# Mutating a minibinder against a possible bacterial NADPH dehydrogenase

The target is a possible NADPH dehydrogenase from bacteria, or perhaps one domain of it.

Target sequence: MKKVLVISGHPDLENSTANKAIIESLTKKMPEITIHRLDKAIKNDNFDIEKEQEQLLQYDTYVFVSPFHWFYCSSLMKKWIDNVFSESFFQGGKIKGKNIVFSFTTGAPAEIYSHDGLLKHTVEELTLAISSIALYTGMNKLGYVVSNDMNFCTKEHGNERLQEVLKKAEKHADKIIELVK

Starting binder sequence: SKARVRLLDKARKLLAAIRKMGDDNSPEDAQRLRREVERMLAENADDPDAETFRELLRQVLAAIAQGKTKREFFNIVTEYMVEYFPEILFHRQ

Predicted structure:
Amino acid sequence: MKKVLVISGHPDLENSTANKAIIESLTKKMPEITIHRLDKAIKNDNFDIEKEQEQLLQYDTYVFVSPFHWFYCSSLMKKWIDNVFSESFFQGGKIKGKNIVFSFTTGAPAEIYSHDGLLKHTVEELTLAISSIALYTGMNKLGYVVSNDMNFCTKEHGNERLQEVLKKAEKHADKIIELVK
Amino acid sequence: SKARVRLLDKARKLLAAIRKMGDDNSPEDAQRLRREVERMLAENADDPDAETFRELLRQVLAAIAQGKTKREFFNIVTEYMVEYFPEILFHRQ
């Protein structure tokens, strides 16, 4: 059986609507998944790099889950990648052949992220640099999962908008599960 | 504020109405969108907080009258959303 590690890059997952709902749907539907919250792992602006690397080696499949911040992954996830995916770590092929899924949520509608839309690029195109980690390290990219229009304001929105976001998050989790199972 | 969130939700509804058009930009679909936009304009005629949204609706009506495309309607609405609600590009989800 393949062991799955979900790496949540949301800087404050407890107060997230979309990313929290995705993570909750994953644990409910596939309870054998391990959730690693980067917002809890970071201490005094640092990661315990050796501990992070030892955890990664125990799993067969990684799922990077991040909100879309300024057209990329969160700064927290970027910091973790820069410190933990060191060249000395992946030398010797220790993560070669492992699987990876990239998961993003956006606040803006999908129509913005298209070749003839306002931003001229898809979310996948804007994040090609992060997916190149799979290429460089010899991992198998299983897929990319994106959910757009996931904005929710707790103080202002009502239950109808909440249920819309929760339903999209559940479908998003289903796509991740299909890729990793 | 609640007024801003309501306007963002109205823009989402307009975007959803545009999504219902076929990609062939048929006169029937354009007329259906025109009727929906006119309904939205009437519903918001007296809301003092909705002037930017009324201007958006008038821009879409003008684009329909000019024979613009579904893509061009999307671009009008998404430009409004980014101009007035830039937080959708960086807001935490």

Every structure and binding effect described here was computed, and none was measured.

## R to E at position 71

Changing R to E at position 71, in the binder's fourth helix, left predicted affinity about where it was. R71 had donated a hydrogen bond to the backbone of target E111 and rested against target D116. E71 lost the bond and still touched D116, now with two negative charges close together. Both changes would normally count against a design, so this spot appeared to contribute little. The starting design remained the reference, the best design so far and the base for the next mutation.

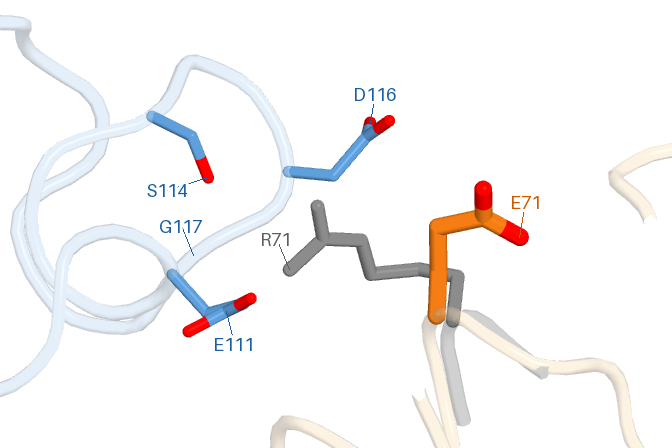
R to E at position 71, with the old side chain in gray, the new one in orange, and target E111, S114, D116 and G117 in blue. In every panel, a dashed line is a polar contact in that particular model; the description keeps to bonds found in a majority of the models.

## F to I at position 90

The variant with F to I at position 90, in the fifth helix, was predicted to bind about as well as the reference. F90 had packed against target W70, and I90 did the same. In this arrangement, a branched hydrophobic side chain seemed an adequate substitute for the ring. The reference kept F90.

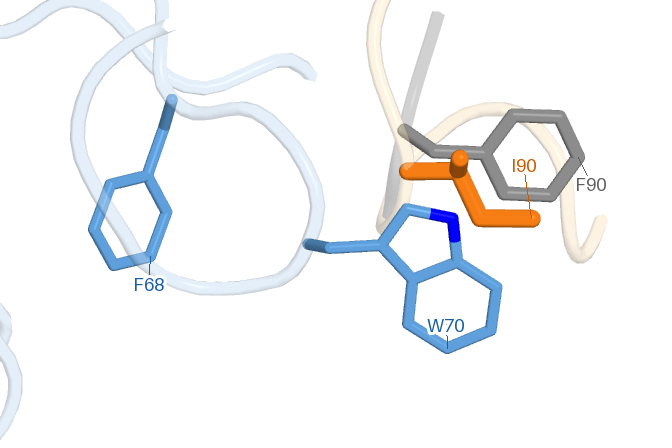
F to I at position 90, with target F68 and W70.

## Q to N at position 93

With Q to N at position 93, the binder's last residue, the modelled interface improved. Q93 had reached in to hydrogen-bond with target T105 and pack against T106, G107 and M150. N93, shorter by a methylene group, gave up those contacts and a backbone bond to N19. It kept the backbone bonds to target S16, T17 and A18, and added hydrogen bonds to T17 and the backbone of F152.

Nearby, binder H91 gained backbone bonds to target F68 and H69, and binder F90 settled against H69, although binder T78 lost touch with target I112. The benefit may have come from a better seating of the whole tail. This variant became the reference.

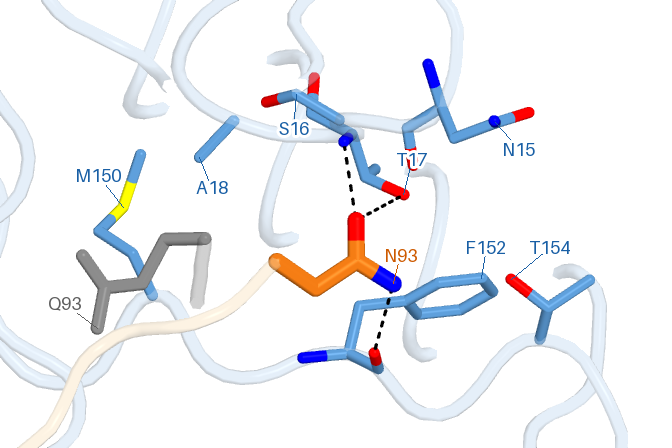
Q to N at position 93, with target N15, S16, T17, A18, M150, F152 and T154.

## N to H at position 75

Replacing N with H at position 75, in the fourth helix, was predicted to weaken binding. The amide of N75 had formed a hydrogen bond to the backbone of target D116, whereas H75 only grazed target L118. The bulkier ring probably could not put a donor in the same place. Binder T78 regained target I112 and binder N93 picked up a backbone bond to target N19, but these apparently did not compensate. N75 stayed.

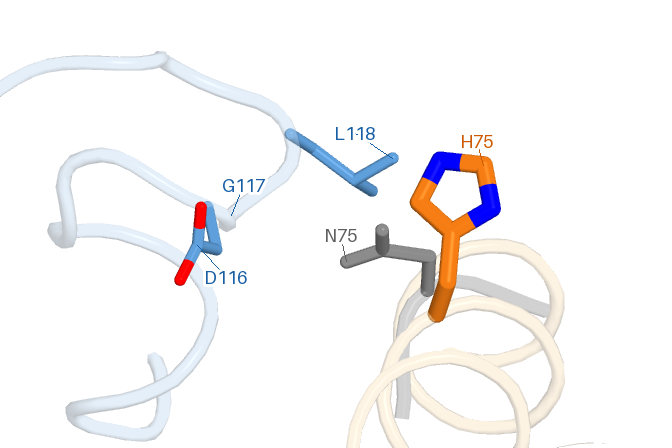
N to H at position 75, with target D116, G117 and L118.

## D to N at position 9

Predicted affinity decreased with D to N at position 9, in the first helix. D9 had hydrogen-bonded to target H157, while N9 found no lasting partner. Binder V5, a turn away, also came off target C153, though binder H91 gained packing against target P67. D and N are nearly the same size, which suggests that the charged carboxylate was the better partner for the histidine. The mutation was dropped.

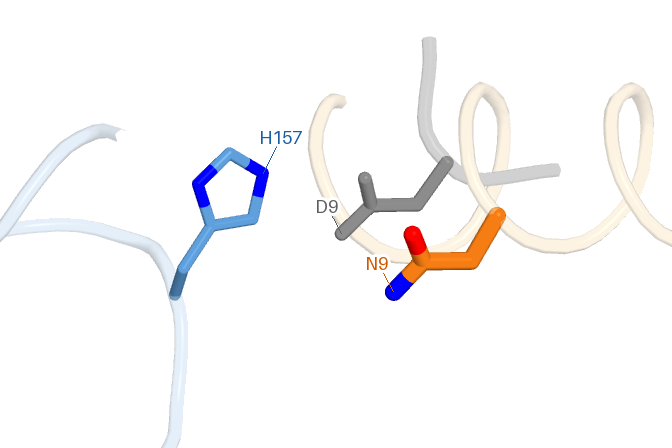
D to N at position 9, with target H157.

## R to Q at position 92

The variant carrying R to Q at position 92, in the tail, was predicted to bind better. R92 had engaged target H10 through a backbone hydrogen bond. Q92 hydrogen-bonded to target N19, T105, N151 and the backbone of M150, and packed among P67, F68, T105, T106, G107 and M150. Its own backbone bonded to F68 and H69.

This was much the same pocket that Q93 had occupied in the starting design. A neutral amide can both donate and accept hydrogen bonds, and it plausibly suited this snug, polar site better than a long, charged arginine. The neighbors rearranged too: binder F90 took over a backbone bond to target W70 from binder L89, which now packed against target L119. The variant became the reference, carrying Q92 and N93.

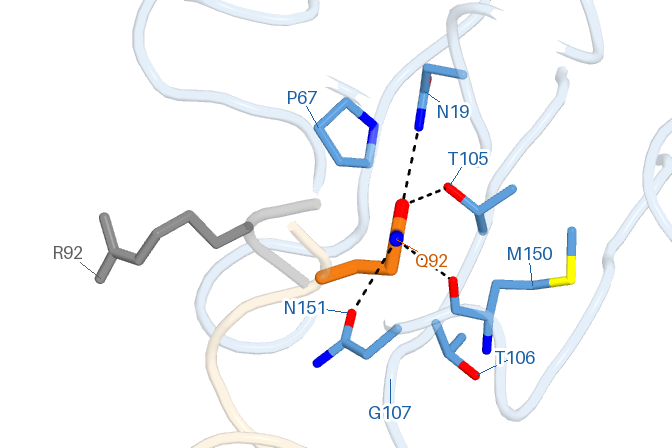
R to Q at position 92, with target N19, P67, T105, T106, G107, M150 and N151.

## I to W at position 88

Putting W in place of I at position 88, in the fifth helix, increased predicted affinity. I88 had lain against target G107 and A108, with a backbone bond to A108. W88 used a different surface, packing against target N151, C153 and H157 and bonding to N151 through its backbone. The broad indole ring probably covered this patch in a way that isoleucine could not.

Binder L89 lost its packing against target F71 and L119, and now supplied the backbone bonds to G107 and A108. Farther away, binder R12 gained a salt bridge to target E164, and binder N75 and T78 closed onto target L118. These adjustments may have shared in the gain. W88 joined Q92 and N93 in the reference.

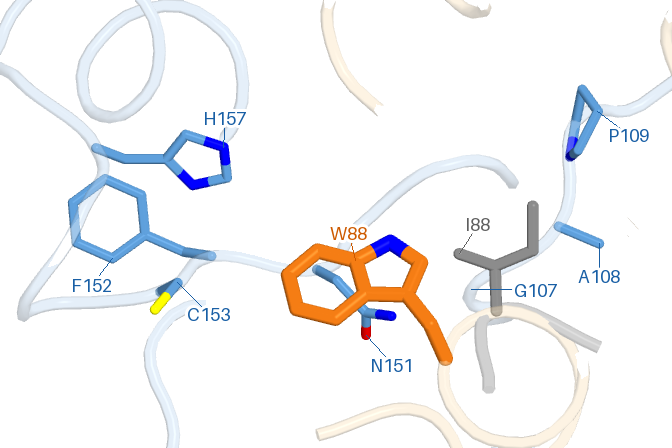
I to W at position 88, with target G107, A108, P109, N151, F152, C153 and H157.

## E to L at position 79

The mutation E to L at position 79, in the fourth helix, made no clear difference to predicted binding. Both side chains packed against target L118. Leucine might seem the more natural partner for another leucine, but the hydrocarbon stretch of glutamate apparently served as well. E79 was retained.

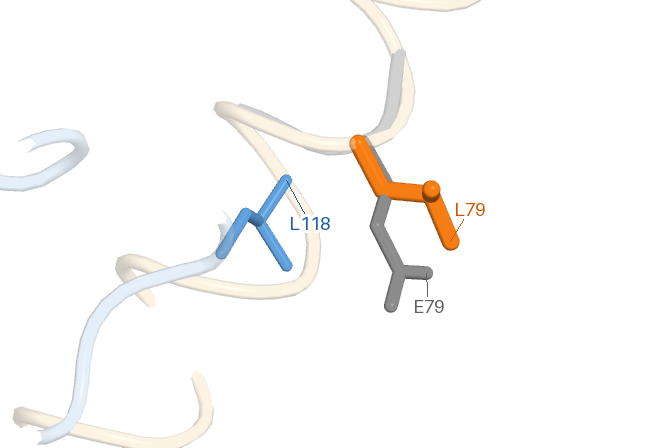
E to L at position 79, with target L118.

## K to R at position 2

After K to R at position 2, near the start of the first helix, the modelled interface was about as good as before. Each of these long, positive side chains lay against target E156 without forming a salt bridge. The swap preserved both the charge and the contact, and the reference kept K2.

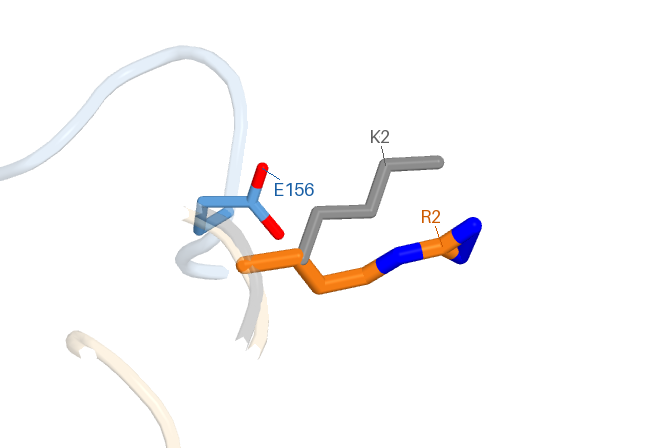
K to R at position 2, with target E156.

## F to L at position 90

With F to L at position 90, the modelled interface deteriorated sharply. In the current reference, F90 sat in a hydrophobic cluster formed by target W70, F71, I112 and L119. L90 kept the backbone bond to W70 and the packing against W70 and F71, but no longer reached I112 or L119. Binder N75 and T78 also came away from target L118, while binder H91 gained a contact with W70. The smaller side chain seemed to leave the cluster underfilled and loosen the neighboring helix. F90 stayed.

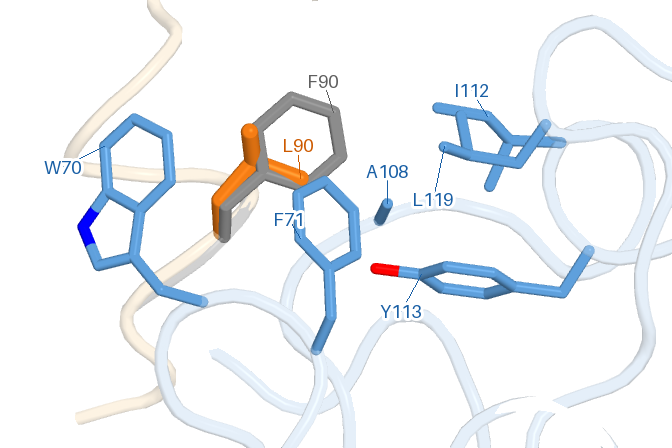
F to L at position 90, with target W70, F71, A108, I112, Y113 and L119.

## M to F at position 81

Changing M to F at position 81, in the fourth helix, made the design less likely to bind, by the model. Both residues packed against target P109, so the contacts did not explain the decline. Flexible methionine may simply have fitted beside the proline more easily than a rigid ring. The reference kept M81.

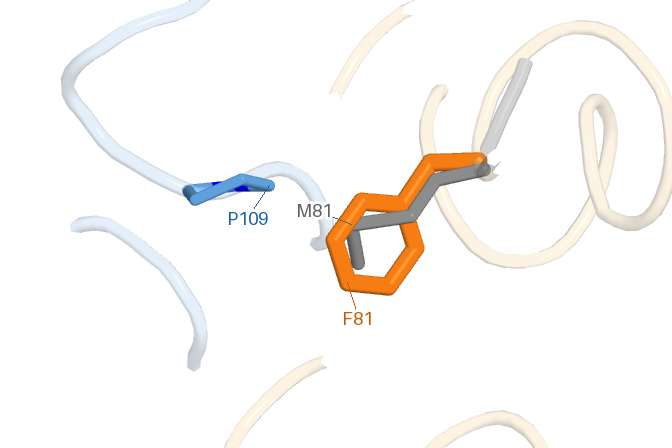
M to F at position 81, with target P109.

## F to I at position 90, on the current reference

Tried on the reference containing W88, Q92 and N93, F to I at position 90 was predicted to bind worse. I90 held on to target W70 but lost F71, I112 and L119. Despite some new contacts from its neighbors, the variant also lost the bridge from binder R12 to target E164, the packing of binder N75 on target L118, and the bond from binder W88 to target N151.

The same mutation had been neutral in the starting design, where F90 packed only against W70. The ring apparently came to matter once it was seated in the full cluster. The contacts did not show why leucine, which kept more of that packing, had fared even worse. F90 was kept.

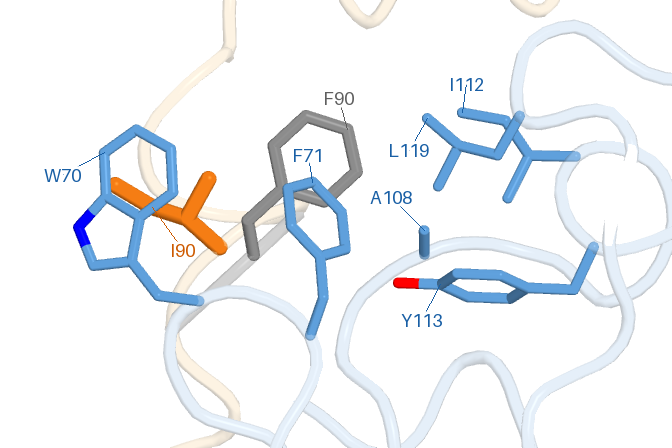
F to I at position 90 on the current reference, with target W70, F71, A108, I112, Y113 and L119.

## L to K at position 89

Predicted affinity fell steeply with L to K at position 89, in the fifth helix. L89 had packed against target A108 and made backbone bonds to G107 and A108. K89 made no stable contact, and the adjacent binder W88 lost its hold on target N151 and C153. Lysine has the same backbone groups as leucine, so its long, charged side chain presumably kept this segment from lying against the target. The mutation was discarded.

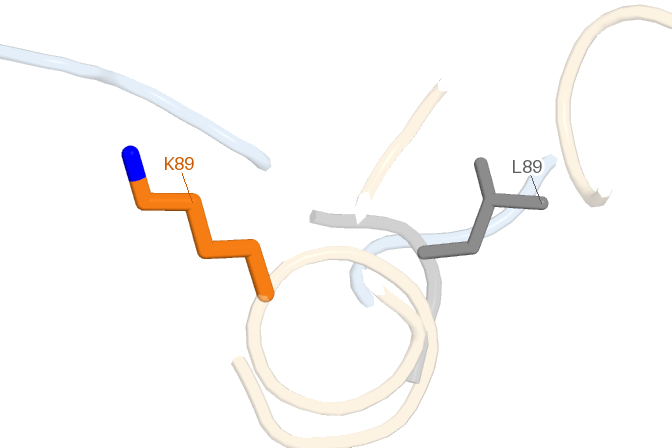
L to K at position 89, with the old binder overlaid on the new pose and no target residue near enough to draw.

## L to V at position 15

The variant with L to V at position 15, in the first helix, was about as likely to bind as the reference, by the model. V15 packed against target P109 just as L15 had, suggesting that a smaller hydrophobic group was enough here. L15 remained.

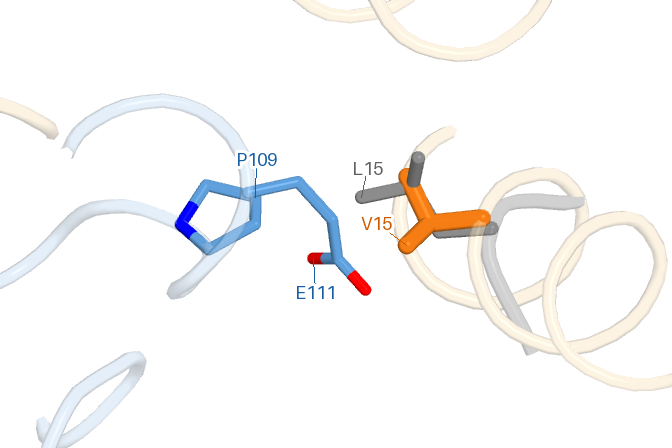
L to V at position 15, with target P109 and E111.

## L to H at position 89

Substituting H for L at position 89 was predicted to weaken binding greatly. The binder shifted on the target, and H89 left target G107 and A108 for a backbone bond to W70 and packing against W70 and F71. Binder W88 moved onto A108 and lost its bond to N151. The bridge from binder R12 to target E164 disappeared, as did the packing of binder N75 on target L118. Together with the lysine result, this suggested that a nonpolar residue at 89 helped keep the segment in register. The reference was unchanged.

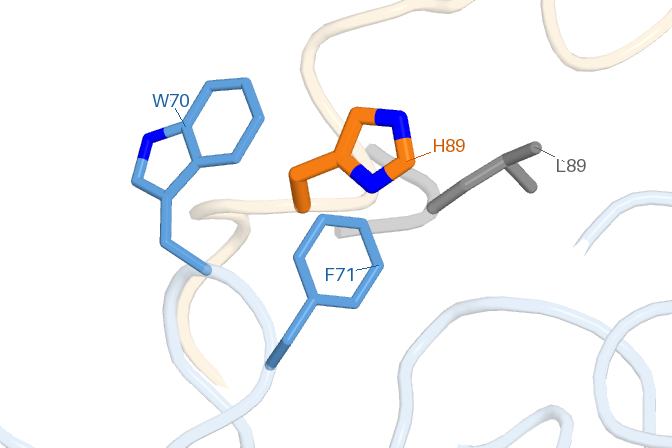
L to H at position 89, with the old binder overlaid on the new pose and target W70 and F71 drawn.

## The final design

The best design overall combined Q to N at position 93, R to Q at position 92 and I to W at position 88. It was predicted to bind far better than the starting design, and its interface was modelled with confidence.

Final binder sequence: SKARVRLLDKARKLLAAIRKMGDDNSPEDAQRLRREVERMLAENADDPDAETFRELLRQVLAAIAQGKTKREFFNIVTEYMVEYFPEWLFHQN

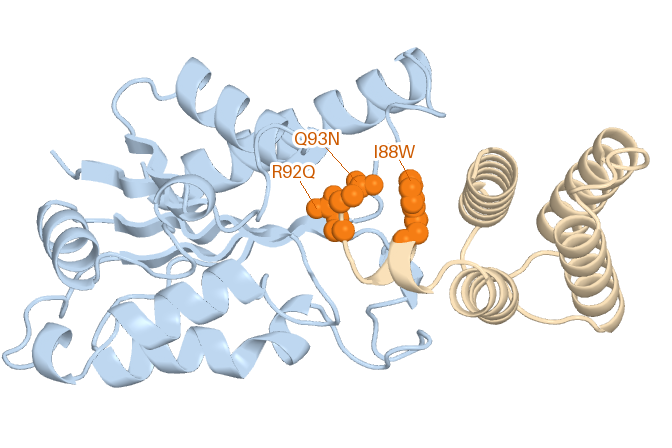
The whole final complex, with the target in pale blue, the binder in pale orange, and side chains that differ from the start as orange spheres.

## What this target wants from a binder

The predictions favored a closely fitted segment at binder positions 88 to 93. They favored a broad tryptophan at 88 against target N151, C153 and H157, a leucine at 89 beside target A108, and a phenylalanine at 90 among target W70, F71, I112 and L119. The tail did best with neutral amides: Q92 in the polar pocket around target N19, T105 and N151, followed by the shorter N93.

On the supporting helices, the predictions favored a carboxylate at 9 for target H157, a small amide at 75 for the backbone of target D116, and methionine at 81 against target P109. Positions 2, 15, 71 and 79 tolerated the substitutions tried, without gaining from them.

The changes to avoid, by the model, were lysine or histidine at 89 and a smaller aliphatic residue at 90 once the ring had filled its cluster. Removing the charge at 9 or introducing a ring at 75 or 81 also lowered predicted affinity.